Researcher: The target is a PilZ domain-containing protein from Betaproteobacteria.

Target sequence: MPPFDPYHERRGARRLQMGCKARIKSLHTGETHYGECVDLSVDGMAFRSSFVPQHGERLSVIVLAPAVGGLPGKPLEAEVEVRRCNEVKRGLVYEIGTRIIKRKN

Starting minibinder: MSEEEREKKLIKMTVLAYADDPEVRERLKKMGISDEEFKKKLEELAEESLEKLRKFAKKVIGVQ

The predicted pose of the binder on its target:
């Protein structure tokens, strides 16, 4: 997980801050992980995180959709199931593809 | 990613976060838009222009 250092992350942060902040809780272990939601559709979500889940792992996620374009931001809560996990940056960043089981709000 | 493309993506994510709001669901129903059509409409408007996407998003969410 890269450190939160605004002076070292200025240029990289622009590219890494393309998604929405996400809190990911494993319903299998109870552990909480942090990352970013990088894709959202009616039936799926993709995240980027250092978390390496198991296929089929159930997750409770909160995604902070930002205030943008004159729209107020809103948290999105959902239970999702892991369908894929692909390496984006070896040992540091994985892309986790999930299926939405249910939206909680 | 361009600034415009990033803003379109963020608007789409924010509008989708409101999709389960009862007032938003009622507005979509009055507009004749199903949940499936809602995603397609967002993508269609994003292809047309950022301004059209913003206008639709504000109408759905109920902001001026």
């Amino acid at each position: 997980m890269p450190p939160f250092d605004p002076y070292h992350e200025r240029r990289g942060a622009r590219r890494l801050q393309m998604g929405c902040k996400a809190r990911i809780k494993s319903l299998h272990t109870g552990e909480t992980h942090y990352g970013e939601c990088v894709d959202l559709s009616v039936d799926g979500m993709a995240f980027r995180s250092s978390f390496v889940p198991q296929h089929g792992e159930r997750l409770s996620v909160i995604v902070l959709a930002p205030a943008v374009g004159g729209l107020p931001g809103k948290p999105l809560e959902a239970e999702v199931e892991v369908r894929r996990c692909n390496e984006v940056k070896r040992g540091l960043v994985y892309e986790i593809g999930t299926r939405i089981i249910k939206r909680k709000n | 990613m361009s600034e415009e493309e990033r803003e379109k993506k963020l608007i789409k994510m924010t509008v989708l976060a409101y999709a389960d709001d009862p007032e938003v669901r009622e507005r979509l129903k009055k507009m004749g838009i199903s949940d499936e059509e809602f995603k397609k409409k967002l993508e269609e408007l994003a292809e047309e222009s950022l301004e059209k996407l913003r206008k639709f998003a504000k109408k759905v969410i109920g902001v001026q």

Modeller: All the structures and binding changes here are computed, and none has been confirmed by measurement.

Researcher: In the binder's first helix, Lys9 rests against the target's Val38. What does Lys9→Glu do?

Modeller: It is expected to hurt. The variant has no reliable binding pose, but the target's Asp39 follows Val38, so a negative charge may be unwelcome here.

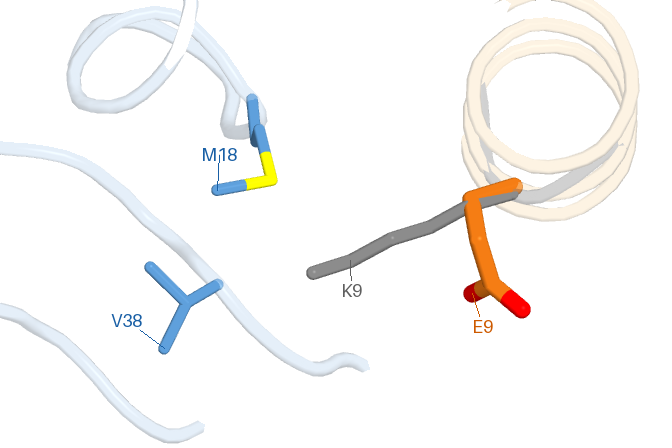
Lys9→Glu overlaid on the baseline pose near target Met18 and Val38, with the old side chain gray, the new one orange and target residues blue. Only one of the repeated predictions is pictured each time, with dashes for its possible hydrogen bonds; the discussion ignores those that don't recur across predictions.

Researcher: Lys39, in the binder's third helix, touches the target's Ser41 and Val42. What about Lys39→Arg?

Modeller: Predicted affinity decreases sharply, and the binder's placement becomes uncertain. The charge is unchanged, so perhaps arginine's broad, flat tip fits less well than lysine's slim one.

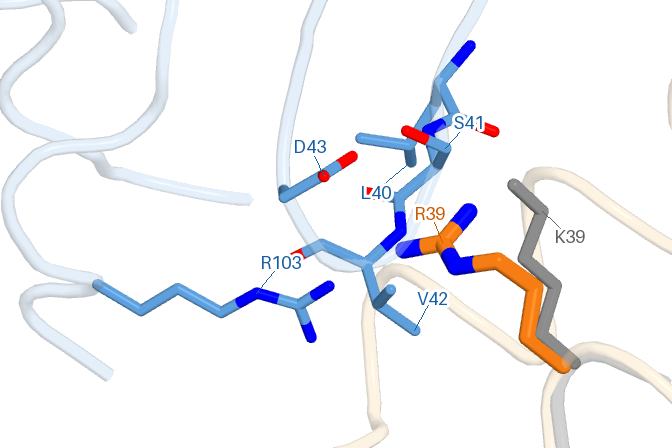
Lys39→Arg overlaid on the baseline pose near target Ser41, Val42, Asp43 and Arg103.

Researcher: Back in the first helix, Glu7 lies against Val68 in a target loop. How does Glu7→Arg fare?

Modeller: The predicted effect is negative, with no dependable pose. Contact with a valine doesn't explain a charge preference, though glutamate may help support the binder's own helix.

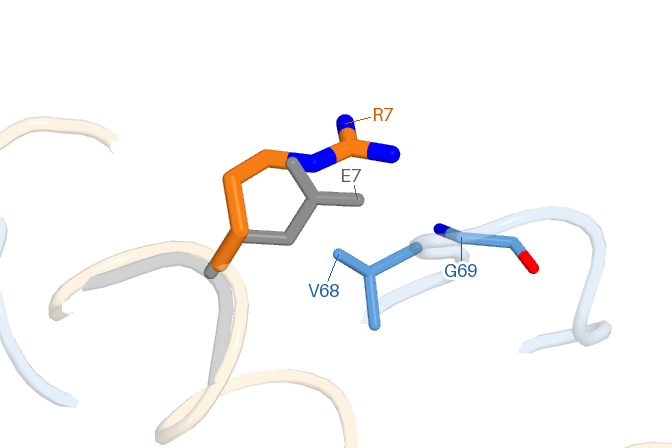
Glu7→Arg overlaid on the baseline pose near target Val68 and Gly69.

Researcher: Val15, on the same helix, only grazes the target's Leu71. What happens with Val15→Ile?

Modeller: It is predicted to destabilize the complex greatly, and no convincing pose emerges. So faint a contact doesn't account for that. Possibly the binder's own packing leaves no room for an extra carbon.

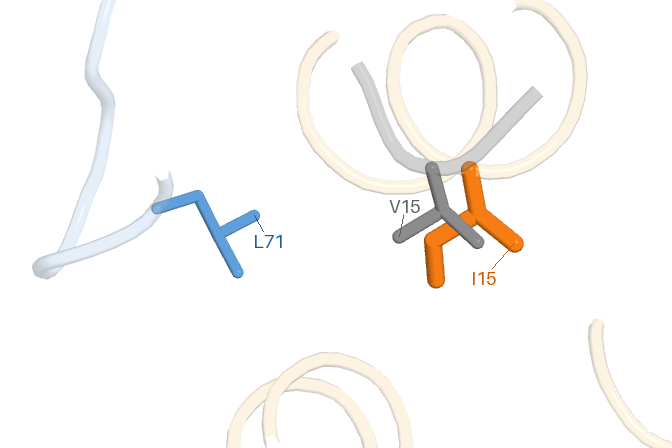
Val15→Ile near target Leu71.

Researcher: And Glu7→Pro, at the binder position beside the target's Val68?

Modeller: Predicted affinity decreases, and the pose is uncertain. Proline lacks the backbone hydrogen that a helix uses for bonding, so it probably disturbs the first helix. Like arginine, it also removes the glutamate.

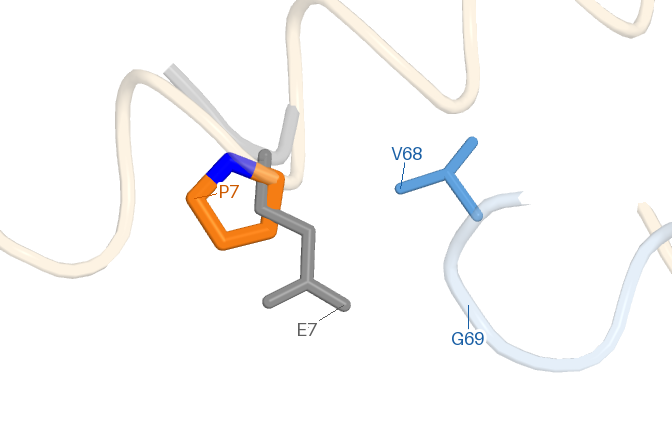
Glu7→Pro overlaid on the baseline pose near target Val68 and Gly69.

Researcher: What if the binder's Val15, with its light touch on target Leu71, gets the substitution Val15→Arg?

Modeller: That is expected to hurt badly, again without a trustworthy pose. Both replacements are larger than valine, which suggests that space is tight.

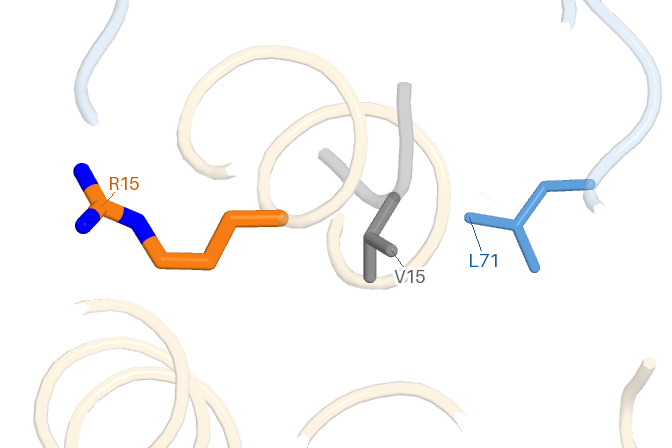
Val15→Arg overlaid on the baseline pose near target Leu71.

Researcher: Ile11 in the first helix nestles against the target's Val68, Gly69 and Leu71. What about Ile11→Leu?

Modeller: The predicted effect is strongly negative, and the binder has no clear placement. The two residues match in size and are both hydrophobic, so the target loop may need isoleucine's branch close to the backbone.

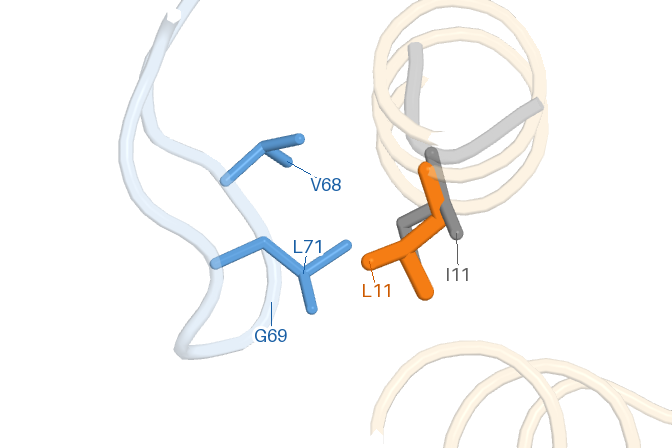
Ile11→Leu overlaid on the baseline pose near target Val68, Gly69 and Leu71.

Researcher: Met13, further along that helix, meets the target's strands at Cys20, Val38 and Asp39. How does Met13→Asn do?

Modeller: Predicted affinity decreases steeply, with no reliable pose. A short polar amide is probably a poor substitute for a long, flexible chain on this largely nonpolar surface.

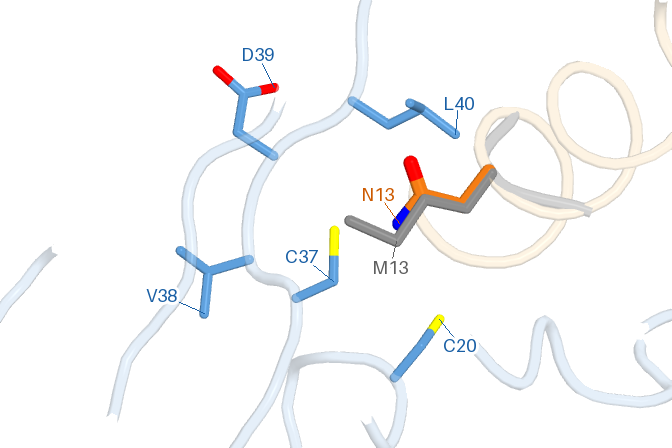
Met13→Asn overlaid on the baseline pose near target Cys20, Val38, Asp39 and Leu40.

Researcher: Glu43, in the binder's third helix, has no consistent contact with the target. What does Glu43→Arg do?

Modeller: It is expected to help greatly, and this variant becomes the baseline. The arginine just brushes the target's Val42, and binder Leu16 gains contact with target Arg103. Those contacts seem too modest to explain the gain. The target's Asp43 follows Val42, so replacing a negative charge with a positive one may be what matters.

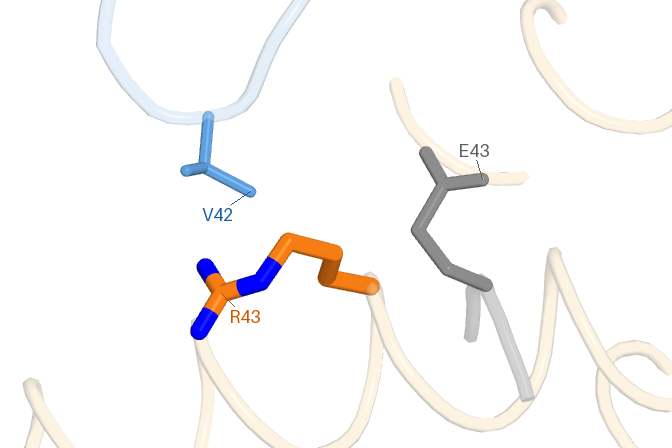
Glu43→Arg near target Val42.

Researcher: In this baseline, binder Met13 sits among the target's Met18, Cys20, Cys37, Leu40, Val63 and Ala65. What about Met13→Phe?

Modeller: It is predicted to destabilize the complex. The ring keeps the target's Leu40, Val63 and Ala65 and reaches Leu76, but loses Met18 and both cysteines. Binder Met1 also loses a backbone hydrogen bond to target Leu16. A rigid ring seems less able to follow this pocket than methionine.

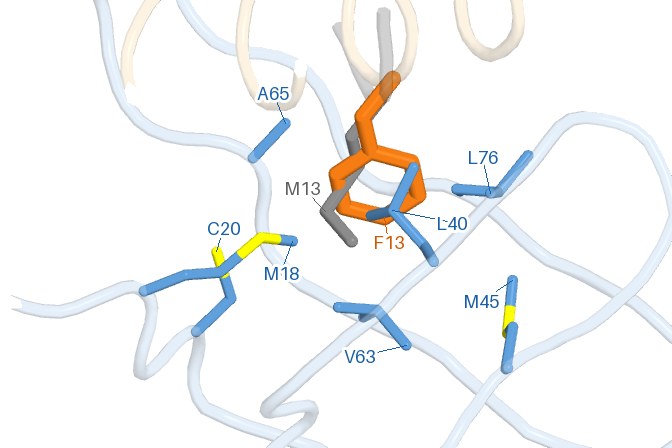
Met13→Phe among target Met18, Cys20, Leu40, Val63, Ala65 and Leu76.

Researcher: Next door, binder Thr14 hydrogen-bonds to the backbone of target Pro66 and touches Leu71. What happens with Thr14→His?

Modeller: The predicted effect is strongly negative. Histidine contacts the target's Val68 and Leu71 and bonds to the Pro72 backbone, while binder Tyr18 loses its own bond there. Binder Ile11 also parts from target Val68 and Gly69. The ring apparently makes its contacts at its neighbours' expense.

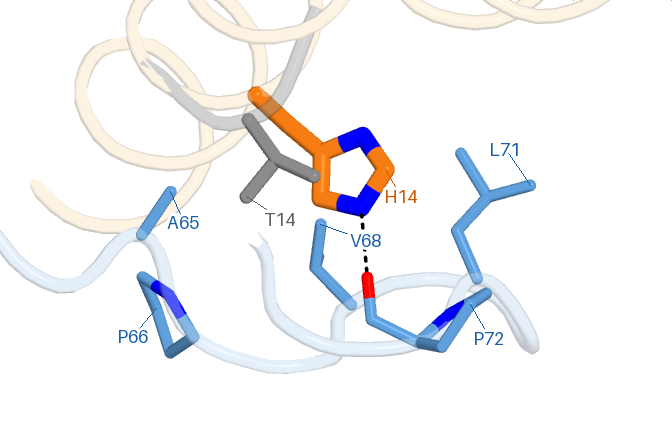
Thr14→His near target Pro66, Val68, Leu71 and Pro72.

Researcher: And Thr14→Ala, a smaller side chain facing the target's Pro66 and Leu71?

Modeller: Predicted affinity decreases sharply. Alanine cannot make threonine's side-chain hydrogen bond and scarcely reaches target Leu71. It probably leaves the space beside the loop underfilled, with nothing to compensate.

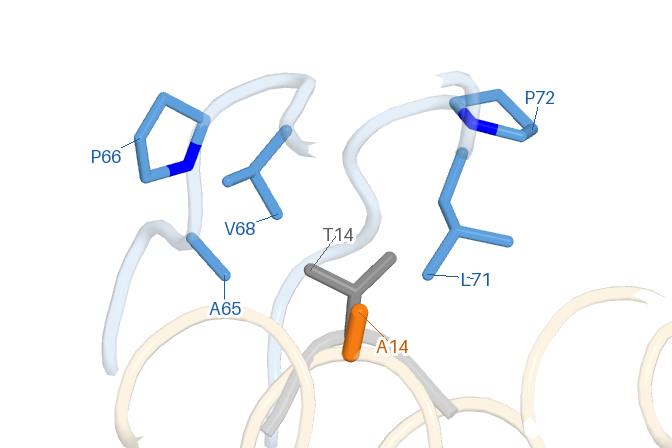
Thr14→Ala near target Pro66, Val68 and Leu71.

Researcher: How about Thr14→Leu, against those same target residues?

Modeller: Predicted affinity is essentially unchanged, and the baseline keeps threonine. Leucine gives up the hydrogen bond but spreads across the target's Ala65, Val68, Leu71, Gly73 and Lys74, while binder Ile11 shifts from target Val68 and Gly69 to Leu71. Broader packing seems to offset the losses, so that bond appears dispensable.

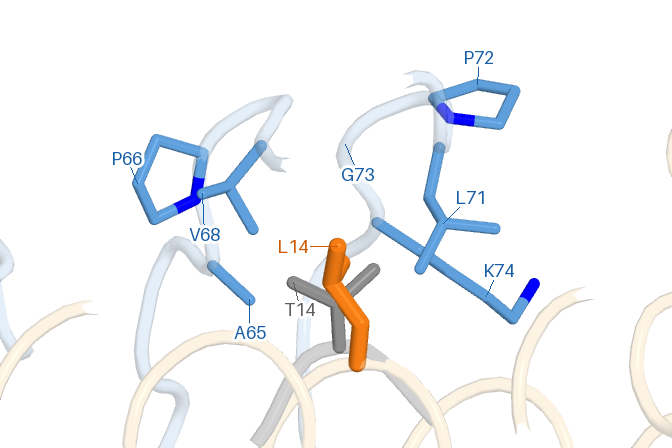
Thr14→Leu among target Ala65, Val68, Leu71, Gly73 and Lys74.

Researcher: What does Thr14→Tyr do in that spot by the target's Pro66 and Leu71?

Modeller: It is expected to hurt severely, and no credible pose is found. Taken with histidine, this suggests that the loop accommodates a medium aliphatic side chain far better than an aromatic ring.

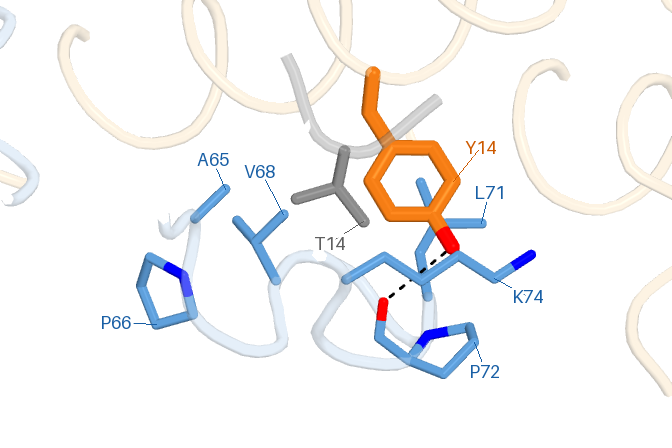
Thr14→Tyr near target Pro66, Val68, Leu71 and Pro72.

Researcher: Asp20, in the loop after the binder's first helix, forms a salt bridge with target Arg103 and touches Lys104. What about Asp20→Asn?

Modeller: It is predicted to stabilize the complex, so it joins Arg43 in the new baseline. Asparagine hydrogen-bonds to the backbone of target Arg103 and rests on Asn105. Its amide can donate a hydrogen bond, which aspartate normally cannot, and that may outweigh an exposed salt bridge. Elsewhere, binder Ile11, Met13 and Leu42 gain contact with target Leu71, Leu76 and Val42, respectively, while binder Thr14 loses its bond to Pro66.

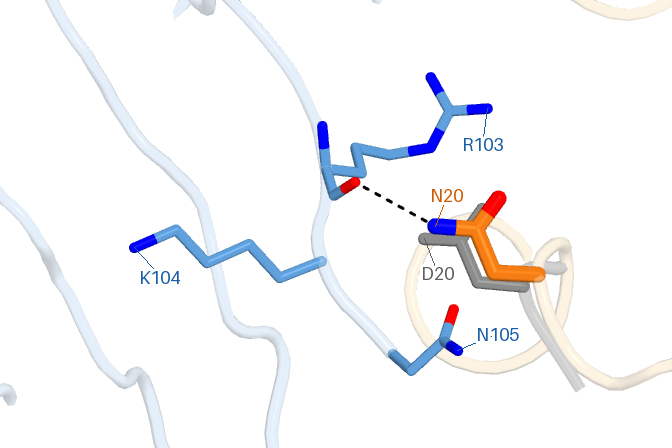
Asp20→Asn near target Arg103, Lys104 and Asn105.

Researcher: Binder Thr14 now just leans on target Leu71. How does Thr14→His fare in this background?

Modeller: Predicted affinity decreases greatly here too. Histidine bonds to the target's Pro66 backbone and touches Ala65, Val68 and Gly73. However, binder Leu10, Ile11 and Tyr18 lose packing against target Pro66, Val68 and Pro72, respectively. Again the ring appears to crowd out its neighbours.

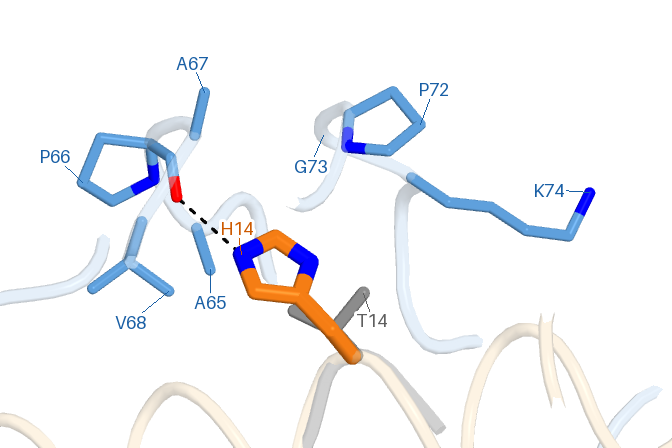
Thr14→His near target Ala65, Pro66, Val68 and Gly73.

Researcher: The binder's own Val63, in its tail, skims the target's Gly70, Leu71 and Pro72. What happens with Val63→Trp?

Modeller: The predicted effect is negative. Tryptophan bonds to the target's Gly70 backbone and lies against Leu71 and Pro72, but binder Thr14 loses Leu71 and binder Tyr18 loses its bond to Pro72. Despite a few gains elsewhere, the bulky ring may be competing with the first helix for this loop.

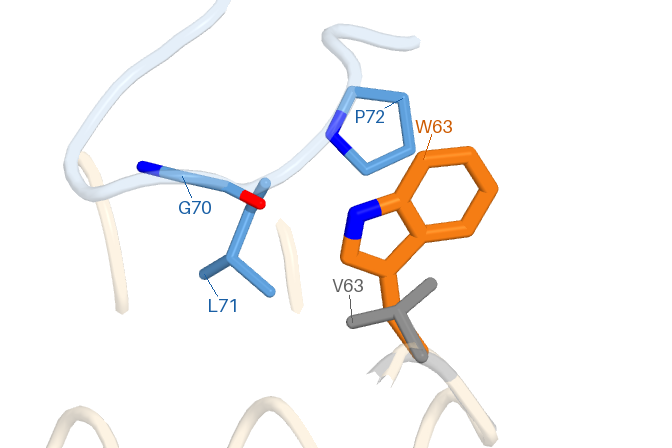
Val63→Trp near target Gly70, Leu71 and Pro72.

Researcher: In the current baseline, binder Lys9 touches target Met18 and forms a salt bridge with Asp39. What does Lys9→Glu do now?

Modeller: It is predicted to destabilize the complex substantially. Glutamate still touches target Met18 but puts a negative charge next to Asp39, and the salt bridge between binder Arg43 and target Asp43 disappears too. Repulsion in place of attraction is the likely cause, consistent with the earlier result.

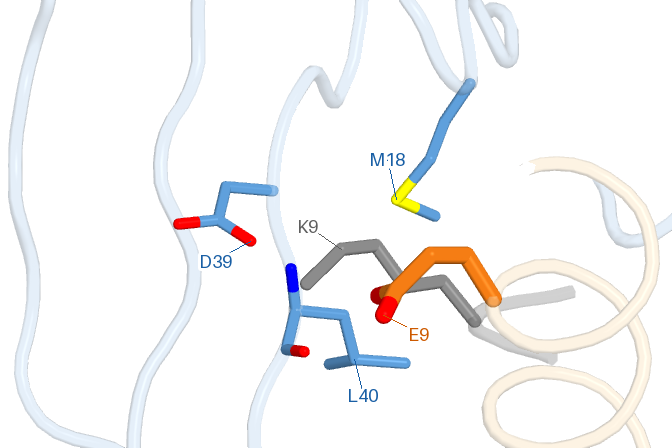
Lys9→Glu near target Met18, Asp39 and Leu40.

Researcher: Which design is best overall?

Modeller: The one carrying Glu43→Arg and Asp20→Asn. Its predicted affinity is far higher than the starting design's, and its interface is modelled with confidence.

Final sequence: MSEEEREKKLIKMTVLAYANDPEVRERLKKMGISDEEFKKKLRELAEESLEKLRKFAKKVIGVQ

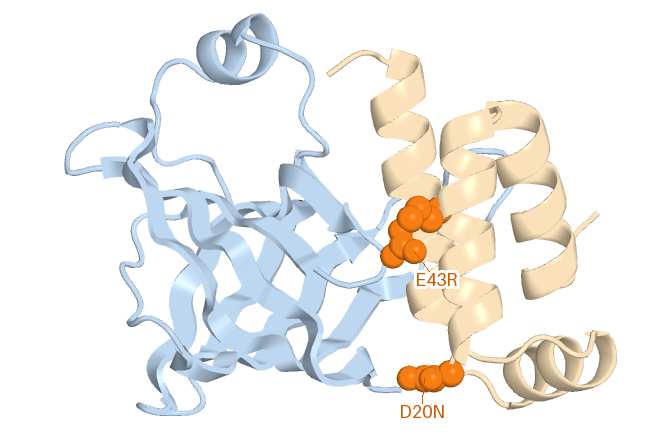
The final complex, with the target pale blue, the binder pale orange and the side chains that differ from the start as orange spheres.

Researcher: What does this target want from a binder?

Modeller: The predictions favor a helix laid between the target's nonpolar strands and its loop from Pro66 to Gly73. Binder position 13 suits a flexible methionine in the pocket around target Cys20, Leu40 and Leu76. Facing the loop, the binder does best with isoleucine at 11 and a medium side chain, threonine or leucine, at 14. Binder Leu10 and Tyr18 also hold that loop in the model, though neither was varied.

Around this core, the predictions favor positive charges facing the target's acids: binder Lys9 at Asp39, and binder Lys39 and Arg43 at Asp43. At binder position 20, they prefer a neutral amide that can bond to the backbone of target Arg103.

They disfavor acidic residues at binder positions 9 and 43, rings at 13, 14 and 63, asparagine at 13, alanine at 14, enlarging Val15, and replacing Glu7 with arginine or proline. Even conservative substitutions at 11 and 39 carry a large predicted cost, and new contacts with the target loop are not expected to help when they displace existing ones.